# Fitting a minibinder to a cupin protein, mutation by mutation

A tyrosine on one of the target's helices sat amid a cluster of greasy binder side chains in the starting model. Around it lay a varied surface, with an alanine-rich stretch of helix, strands bearing aromatic and acidic residues, and a glycine-rich loop. The target was a cupin domain-containing protein from Sphingomonadales, and the binder was a 66-residue design with three helices, the second of which supplied most of the contacts.

Target sequence: MARDVYDLETCPLHLGLGAQALVQPPFTGMEWYESYAARTAKDGAEGRLVTIHRFSESWDSWEMHPLGDEVVLCLSGAITLHQENADGSTSVVTLGPHEYAVNPPGTWHTADVAGEAAVLFITAGAGTEHRPRKAAEA

Starting binder: NLSKEEKEKYFRKILESLVERYRKSKDEEEKELIKIQISMIIWFFIKFAKMNYETIEKIAEEVMNQ

Modelled complex:
């Protein structure tokens, strides 16, 4: 019996209630986002999406996940993560391959990418907020 | 890959549908689930679709004020 093997860049993975690992269908269009959001909304704060994103530019916004930790793991290249601590200070860490950091719940974060980077995220995305990023803030 | 205009069209369409369902719903649990879906759609279009934040904010304000 053949075993199913999936490419995470093509088929994201949803970690759902009941300790499930649910392979998502391949991305085939923008309808994927709506479908995923609808079918997994019931997992709420406990649902986590495992993805790989490729970046060639620094982010233009800050992001915050209020309901759970986010793991940011660099697979290739380098990414510089900026995290706002609870005391208002900013931690700055540069991740190379196989290095990772955690964005705790409520942590505003953004990133700089000088060249290219491939980054694995494990994200509890429910309730995510964004705010604009300004060059003067960096 | 979709053009900037195509991404904006999809985002607006999806968001309009979710907001309309939110406004029509009389079930508080359903309304909370729809709010979660809205936040996830915004997150995906920024993160996956790489839409510019100002564009997302503008469209979201327009839809929310309909």
């Amino acid at each position: 019996m053949a075993r199913d093997v999936y490419d995470l860049e093509t088929c994201p993975l949803h970690l759902g209630l009941g300790a499930q690992a649910l392979v998502q269908p391949p991305f085939t269009g923008m309808e994927w986002y709506e479908s995923y959001a609808a079918r997994t909304a019931k997992d709420g704060a406990e649902g986590r999406l495992v993805t790989i994103h490729r970046f060639s530019e620094s982010w233009d916004s800050w992001e915050m996940h209020p309901l759970g930790d986010e793991v940011v793991l660099c697979l290739s290249g380098a990414i510089t993560l900026h995290q706002e601590n609870a005391d208002g200070s900013t931690s700055v860490v540069t991740l190379g391959p196989h290095e990772y950091a955690v964005n705790p719940p409520g942590t505003w974060h953004t990133a700089d990418v000088a060249g290219e980077a491939a980054v694995l995220f494990i994200t509890a995305g429910a309730g995510t907020e964004h705010r604009p990023r300004k060059a003067a803030e960096a | 890959n979709l053009s900037k205009e195509e991404k904006e069209k999809y985002f607006r369409k999806i968001l309009e549908s979710l907001v309309e369902r939110y406004r029509k719903s009389k079930d508080e649990e359903e309304k909370e689930l729809i709010k979660i879906q809205i936040s996830m759609i915004i997150w995906f279009f920024i993160k996956f679709a790489k839409m510019n934040y100002e564009t997302i904010e503008k469209i979201a304000e327009e839809v929310m004020n309909q």

Every verdict on binding here, like every structure, came from computation rather than measurement. Each mutant was built on the best design so far, the current lead, and compared with it.

## F44M

Replacing Phe44 in the binder's second helix with methionine was predicted to boost binding greatly. The phenylalanine had rested against target Tyr33 (that central tyrosine), Tyr36 and Leu49. Methionine kept both tyrosines and let go of the leucine, while binder Met40, Ala49 and Lys50 gained contacts with target Ala126, Tyr33 and Phe55, respectively. A slimmer, flexible, still nonpolar side chain may have let the whole helix settle better. This mutant became the current lead.

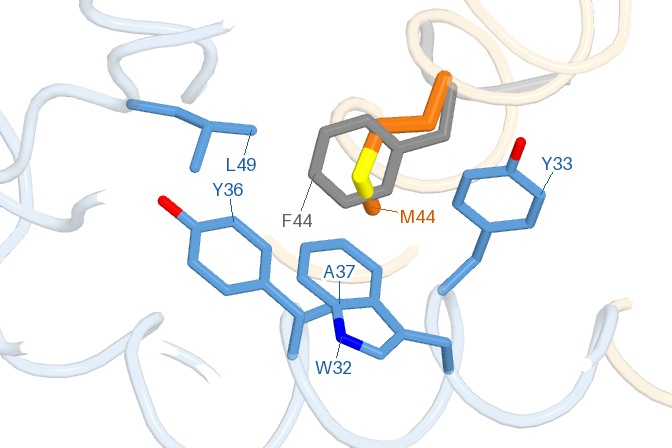
F44M, with the old side chain in gray, the new one in orange, and target residues including Tyr33, Tyr36 and Leu49 in blue. Throughout, dashed lines are the polar contacts of just the one model drawn; the discussion ignores those that don't recur across predictions.

## L33I

The L33I mutant ranked worse and was dropped. Binder Leu33, early in the second helix, had lain against target Ala41 and Lys42, whereas isoleucine only grazed Ala41. Isoleucine branches right beside the backbone, which may have suited this helical position poorly.

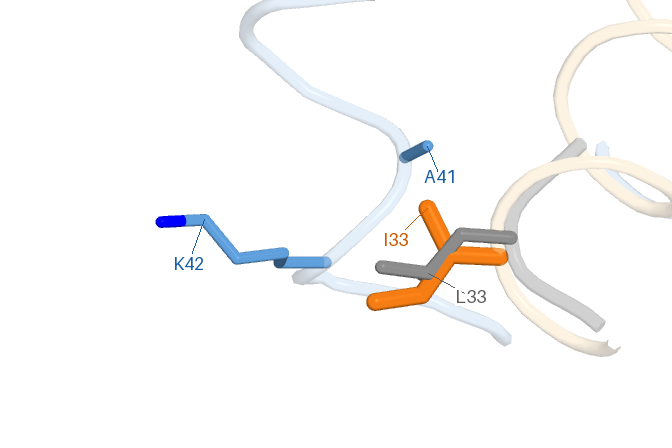
L33I beside target Ala41 and Lys42.

## S39R, M40Q, I46L and Y53L

Together, S39R, M40Q, I46L and Y53L were expected to reduce affinity sharply. In the current lead, binder Ser39 hydrogen-bonded to the backbone of target Gly127, and Met40 covered target Tyr36, Ala37 and Ala126. Binder Ile46 and Tyr53 both met target His130. The mutant could not be placed reliably on the target, so its contacts were unknown and no single mutation could be blamed.

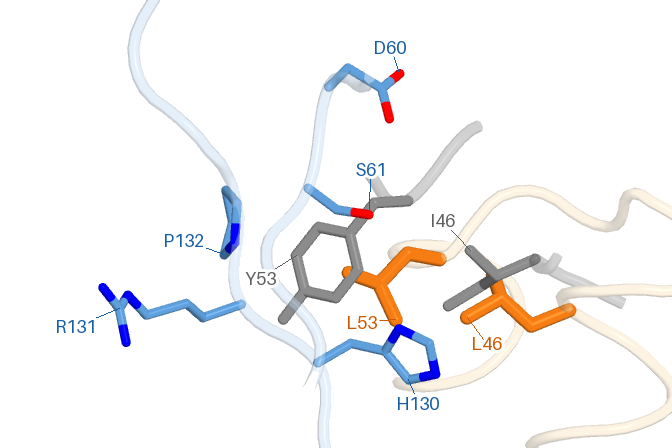
Y53L and I46L near target Asp60, Ser61, His130, Arg131 and Pro132.

## I36K

Lysine in place of binder Ile36 ranked far worse. The isoleucine had bridged target Ala41 and Ala126, and the mutant yielded no trustworthy bound arrangement. Alanines offer nothing to offset a charge, so this patch probably favored a nonpolar partner.

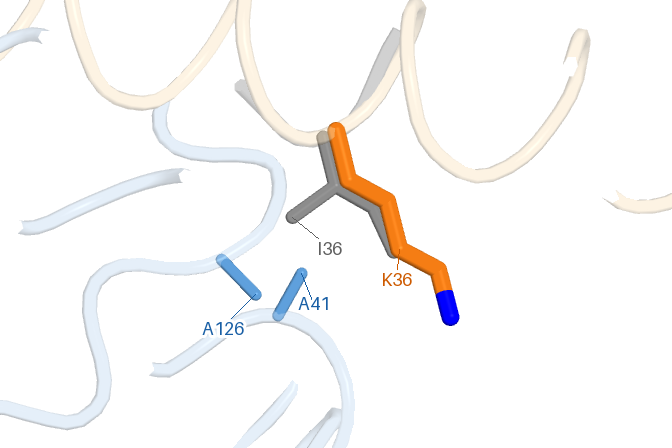
I36K with target Ala41 and Ala126.

## W43L

W43L was predicted to diminish binding severely. From the middle of the binder's second helix, tryptophan had spread across target Leu49, His65, Thr123, Gly125 and Thr128. Leucine reached only Thr128 and His130 on the target's loop. It was apparently too small to fill the space occupied by the broad indole ring.

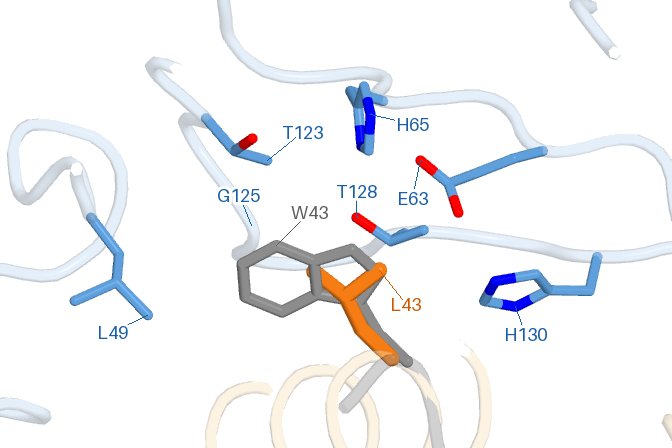
W43L among target Leu49, His65, Thr123, Gly125, Thr128 and His130.

## L2E, I41T, I46V and K47F

The combination of L2E, I41T, I46V and K47F was predicted to be harmful. Binder Lys47 had formed salt bridges with target Glu63 and Glu70. Phenylalanine kept the neighboring target aromatics Phe55, Trp59 and Phe121 and added His53, but could not pair with the acids. Binder Thr41 lost isoleucine's hold on target Tyr33, while Glu2 and Val46 kept their predecessors' partners. The missing salt bridges were a plausible cause, though not an isolated one.

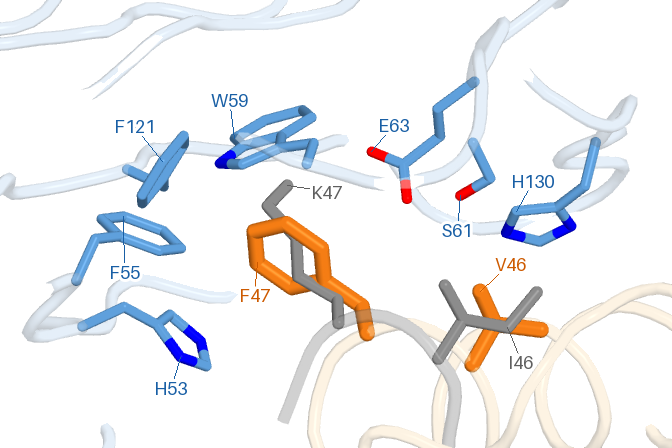
K47F and I46V with target Phe55, Trp59, Glu63, Phe121 and His130.

## I42A

Trimmed to alanine at binder position 42, the design ranked worse. Both the old and new side chains merely brushed target His130, so direct contacts did not explain the result. The effect may have been indirect, since binder Lys47 lost target Trp59 and binder Tyr53 lost its backbone hydrogen bond to target Asp60.

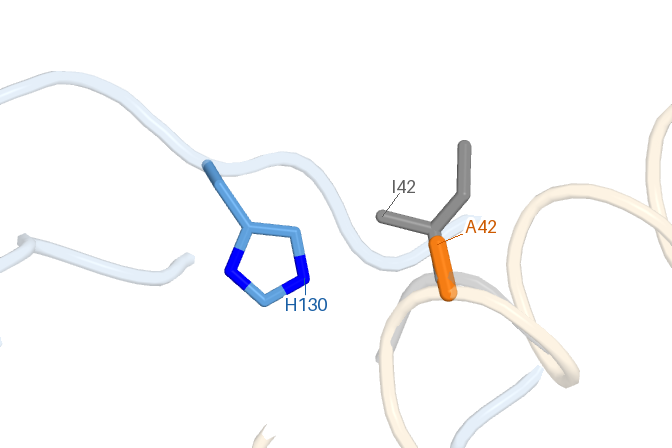
I42A near target His130.

## K50Q

K50Q was expected to enhance affinity. In the loop after the binder's second helix, lysine and glutamine both hydrogen-bonded to the backbone of target Arg54 and leaned on Phe55, so the contacts gave no clear reason. Removing a positive charge near an arginine may have helped. The current lead now carried F44M and K50Q.

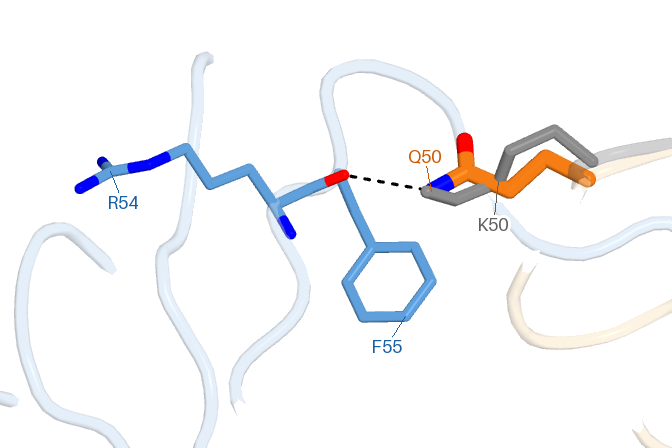
K50Q beside target Arg54 and Phe55.

## S39T

Threonine in place of binder Ser39 was predicted to be harmless, but no improvement. It preserved the hydrogen bond to the backbone of target Gly127, as might be expected of another small hydroxyl side chain. Binder Met40 picked up target Ala41, yet the current lead stayed as it was.

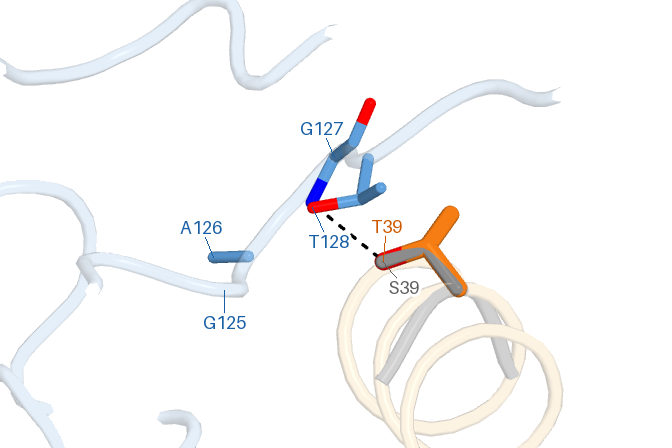
S39T against the target loop from Gly125 to Thr128.

## L2F, S17R, S39T and I41V

With L2F, S17R, S39T and I41V, the design ranked better. Near the binder's N-terminus, Phe2 added target Gly29 to the Met30 contact that leucine had made. In the first helix, where Ser17 had lacked a consistent partner, Arg17 formed a salt bridge with target Glu34. Binder Thr39 kept the bond to target Gly127, while Val41 only skimmed target Tyr33 and Ala37, where isoleucine had sat snugly.

Since S39T alone had been neutral, the salt bridge and the larger ring were likelier contributors, but neither was tested separately. All four mutations entered the current lead.

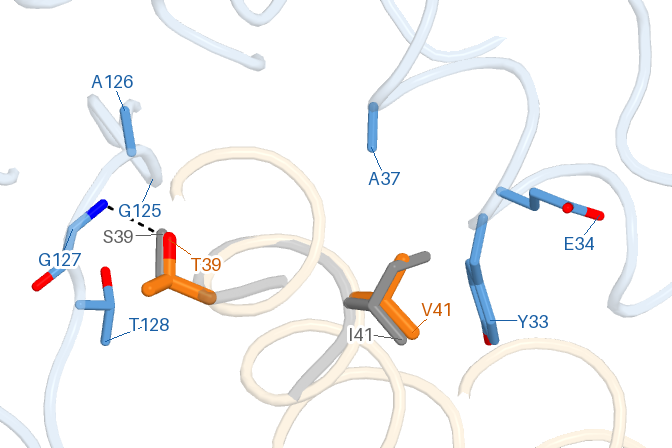
S39T and I41V with target Tyr33, Glu34, Ala37 and the loop around Gly127.

## Q50N

Shortening binder Gln50 to asparagine left predicted binding about the same. The residue gave up target Arg54 and Phe55 and hydrogen-bonded to target His53 instead, as did the backbone of binder Lys47. One set of contacts seemingly made up for the other. The current lead kept glutamine.

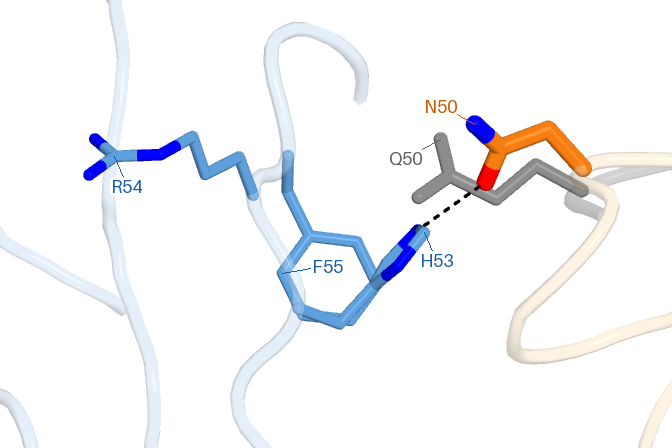
Q50N alongside target His53, Arg54 and Phe55.

## R17N, L33V, M44Q and F45Y

A large drop in affinity was expected from R17N, L33V, M44Q and F45Y. Binder Asn17 lost the salt bridge to target Glu34, Val33 scarcely reached target Ala41, and Gln44 kept target Tyr33 but lost Tyr36. Binder Tyr45 met target Met30 and Tyr33, just as phenylalanine had. Losing a charge pair and setting a polar amide against aromatic rings could both have been costly.

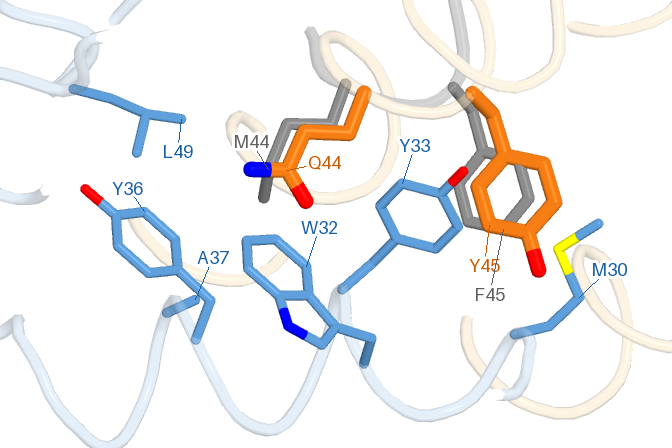
M44Q and F45Y near target Met30, Tyr33 and Tyr36.

## M44W

Tryptophan at binder position 44 ranked far worse. It retained methionine's contacts with target Tyr33 and Tyr36 and added Trp32 and Leu49. Elsewhere, however, binder Met40 lost target Ala41 and Ala126, and binder Lys47 lost target Phe55. Like the original phenylalanine, a bulky ring here may have gained local contacts at the expense of its neighbors' fit.

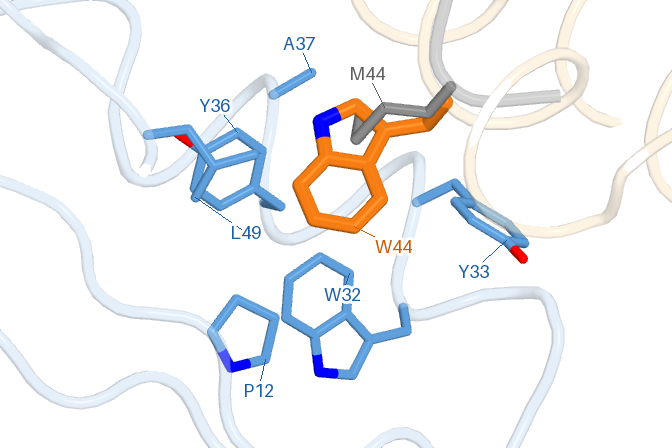
M44W among target Trp32, Tyr33, Tyr36 and Leu49.

## F2V, T39Y, F45W and F48Y

F2V, T39Y, F45W and F48Y were jointly predicted to be very harmful. Binder Val2 fell away from target Gly29 and Met30, and Tyr39 lost the hydrogen bond to target Gly127. Binder Trp45 kept the same partners, while Tyr48 no longer met target Thr51. Three enlarged side chains on one helix may have crowded the interface, though their effects could not be separated.

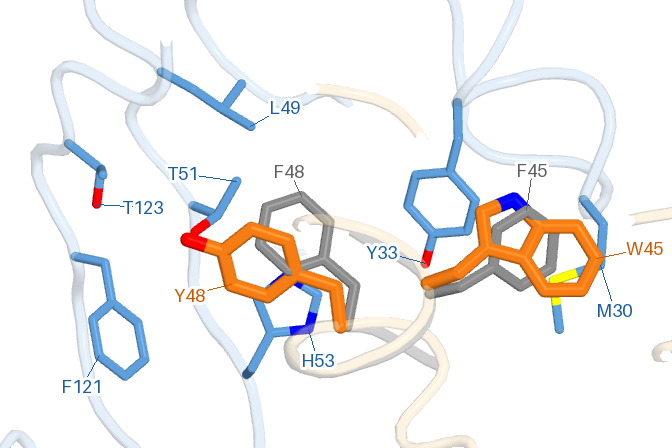
F48Y and F45W with target Met30, Tyr33, Leu49, Thr51 and His53.

## M40S

M40S was predicted to diminish binding. The binder's methionine had stretched from Tyr36, Ala37 and Ala41 on the target's helix to Ala126 on its loop, but serine hardly reached Ala37. Binder Thr39 also lost its hydrogen bond to target Gly127, suggesting that the long nonpolar side chain had helped seat its neighbors.

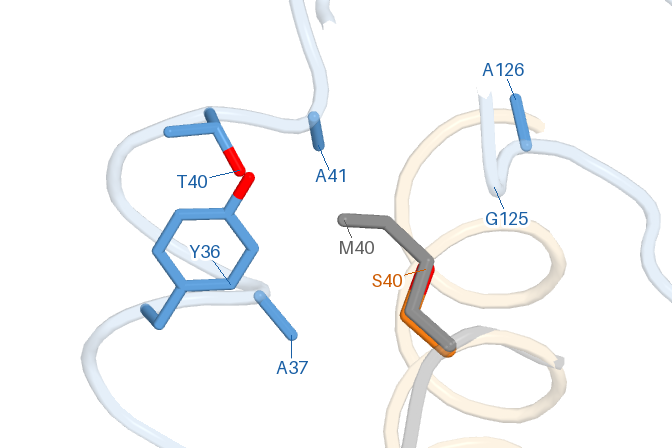
M40S facing target Tyr36, Ala37, Ala41 and Ala126.

## Y10M, K24E, L33E and N52P

The mutant carrying Y10M, K24E, L33E and N52P ranked about level with the current lead and was not adopted. Binder Met10 kept target Met30 but lost Glu31, and position 24 had no stable target contact before or after. Binder Glu33 made only glancing contacts with target Ala38 and Ala41, and Pro52 gave up asparagine's hydrogen bond to target Asp60. Either the lost contacts mattered little or the mutations offset one another.

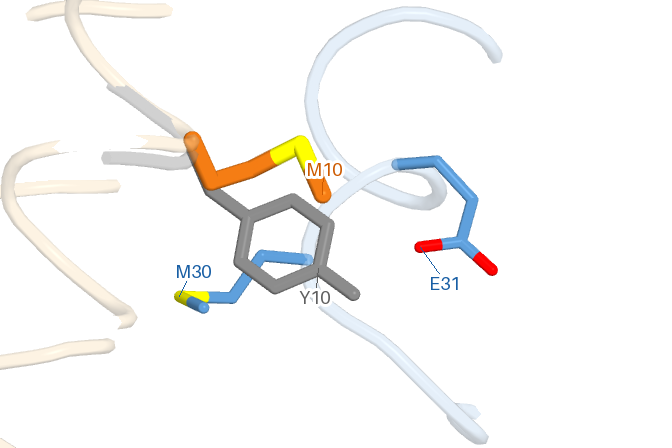
Y10M beside target Met30 and Glu31.

## K7W, L33W, I46H and Y53I

Combining K7W, L33W, I46H and Y53I was expected to reduce affinity greatly. Tyr53, in the binder's third helix, had lain across target Ser61, His130, Arg131 and Pro132, with its backbone bonded to Asp60. Isoleucine kept only His130. Binder Trp33 lost target Lys42, while Trp7 gained target Tyr33 and His46 gained a hydrogen bond to target His130. Removal of the binder's tyrosine was a reasonable suspect, but was never tested alone.

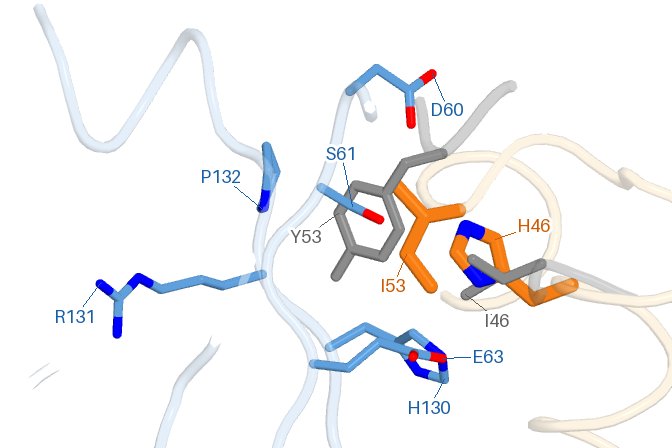
Y53I and I46H near target Asp60, Ser61, His130, Arg131 and Pro132.

## K7M, I46E, K47R and F48I

The design with K7M, I46E, K47R and F48I ranked far worse. Binder Glu46 hydrogen-bonded to target Ser61 but brought a negative charge close to Asp60. Binder Arg47 kept the salt bridge to target Glu63 while losing Glu70 and Phe121, and the smaller Ile48 lost target Leu49 and Thr51. Binder Met7 still touched target Met30. Charge repulsion and a looser fit against the strands may both have contributed.

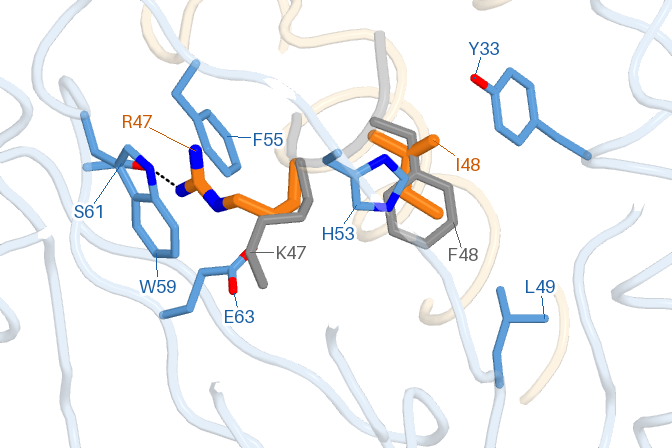
K47R and F48I among target Tyr33, Leu49, His53, Phe55, Trp59 and Glu63.

## I46T

I46T was predicted to be neutral and was not carried forward. Threonine rested on target His130 as isoleucine had, suggesting that this binder position did not need a fully nonpolar side chain.

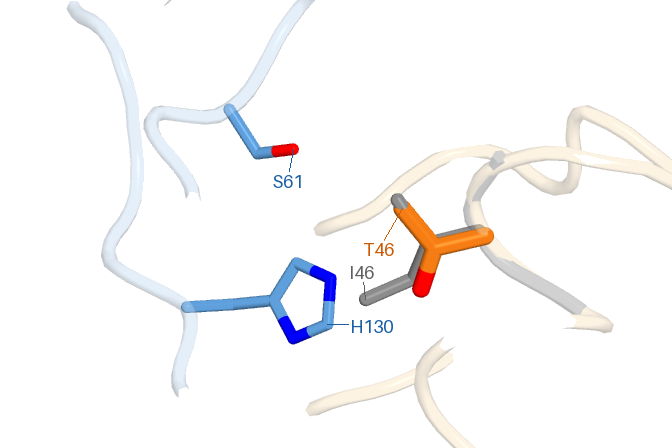
I46T next to target Ser61 and His130.

## The overall best design

The best design combined L2F, S17R, S39T, I41V, F44M and K50Q. It ranked far better than the starting binder, and its interface was predicted with confidence.

Final sequence: NFSKEEKEKYFRKILERLVERYRKSKDEEEKELIKIQITMVIWMFIKFAQMNYETIEKIAEEVMNQ

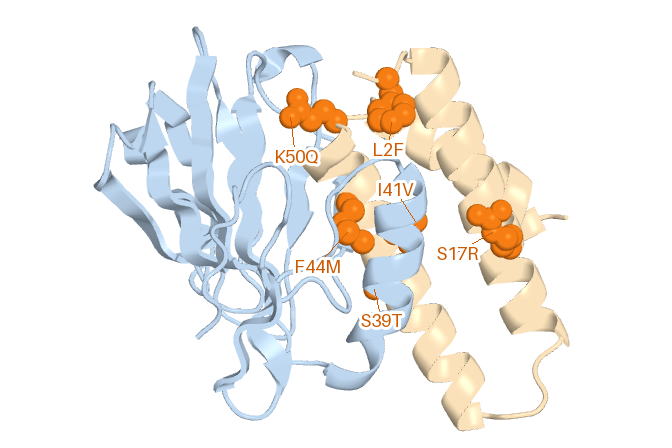
The whole final complex, with the target in pale blue, the binder in pale orange, and side chains that differ from the start as orange spheres.

## What this target wants from a binder

The predictions favored a largely nonpolar helix face with carefully sized side chains. Single mutations gave the clearest evidence, supporting binder Ile36 against the target's alanines, Met40 spanning its helix and loop, and a broad Trp43 between its strands and loop. At binder position 44, beside target Tyr33 and Tyr36, flexible methionine was strongly preferred to phenylalanine or tryptophan.

Around that core, the models favored serine or threonine at binder position 39 for the backbone of target Gly127, and a neutral amide at position 50. Combined mutations gave less certain support to binder Lys47 for target Glu63 and Glu70, Arg17 for target Glu34, and aromatic rings at binder positions 2, 48 and 53.

The predictions argued against a lysine at binder position 36, isoleucine at 33, smaller residues at 40, 42 or 43, and possibly an acid at 46, near target Asp60. They also argued against adding bulk simply to touch more of the target: at position 44, the best-ranked side chain was the one that seemed to leave its neighbors well seated.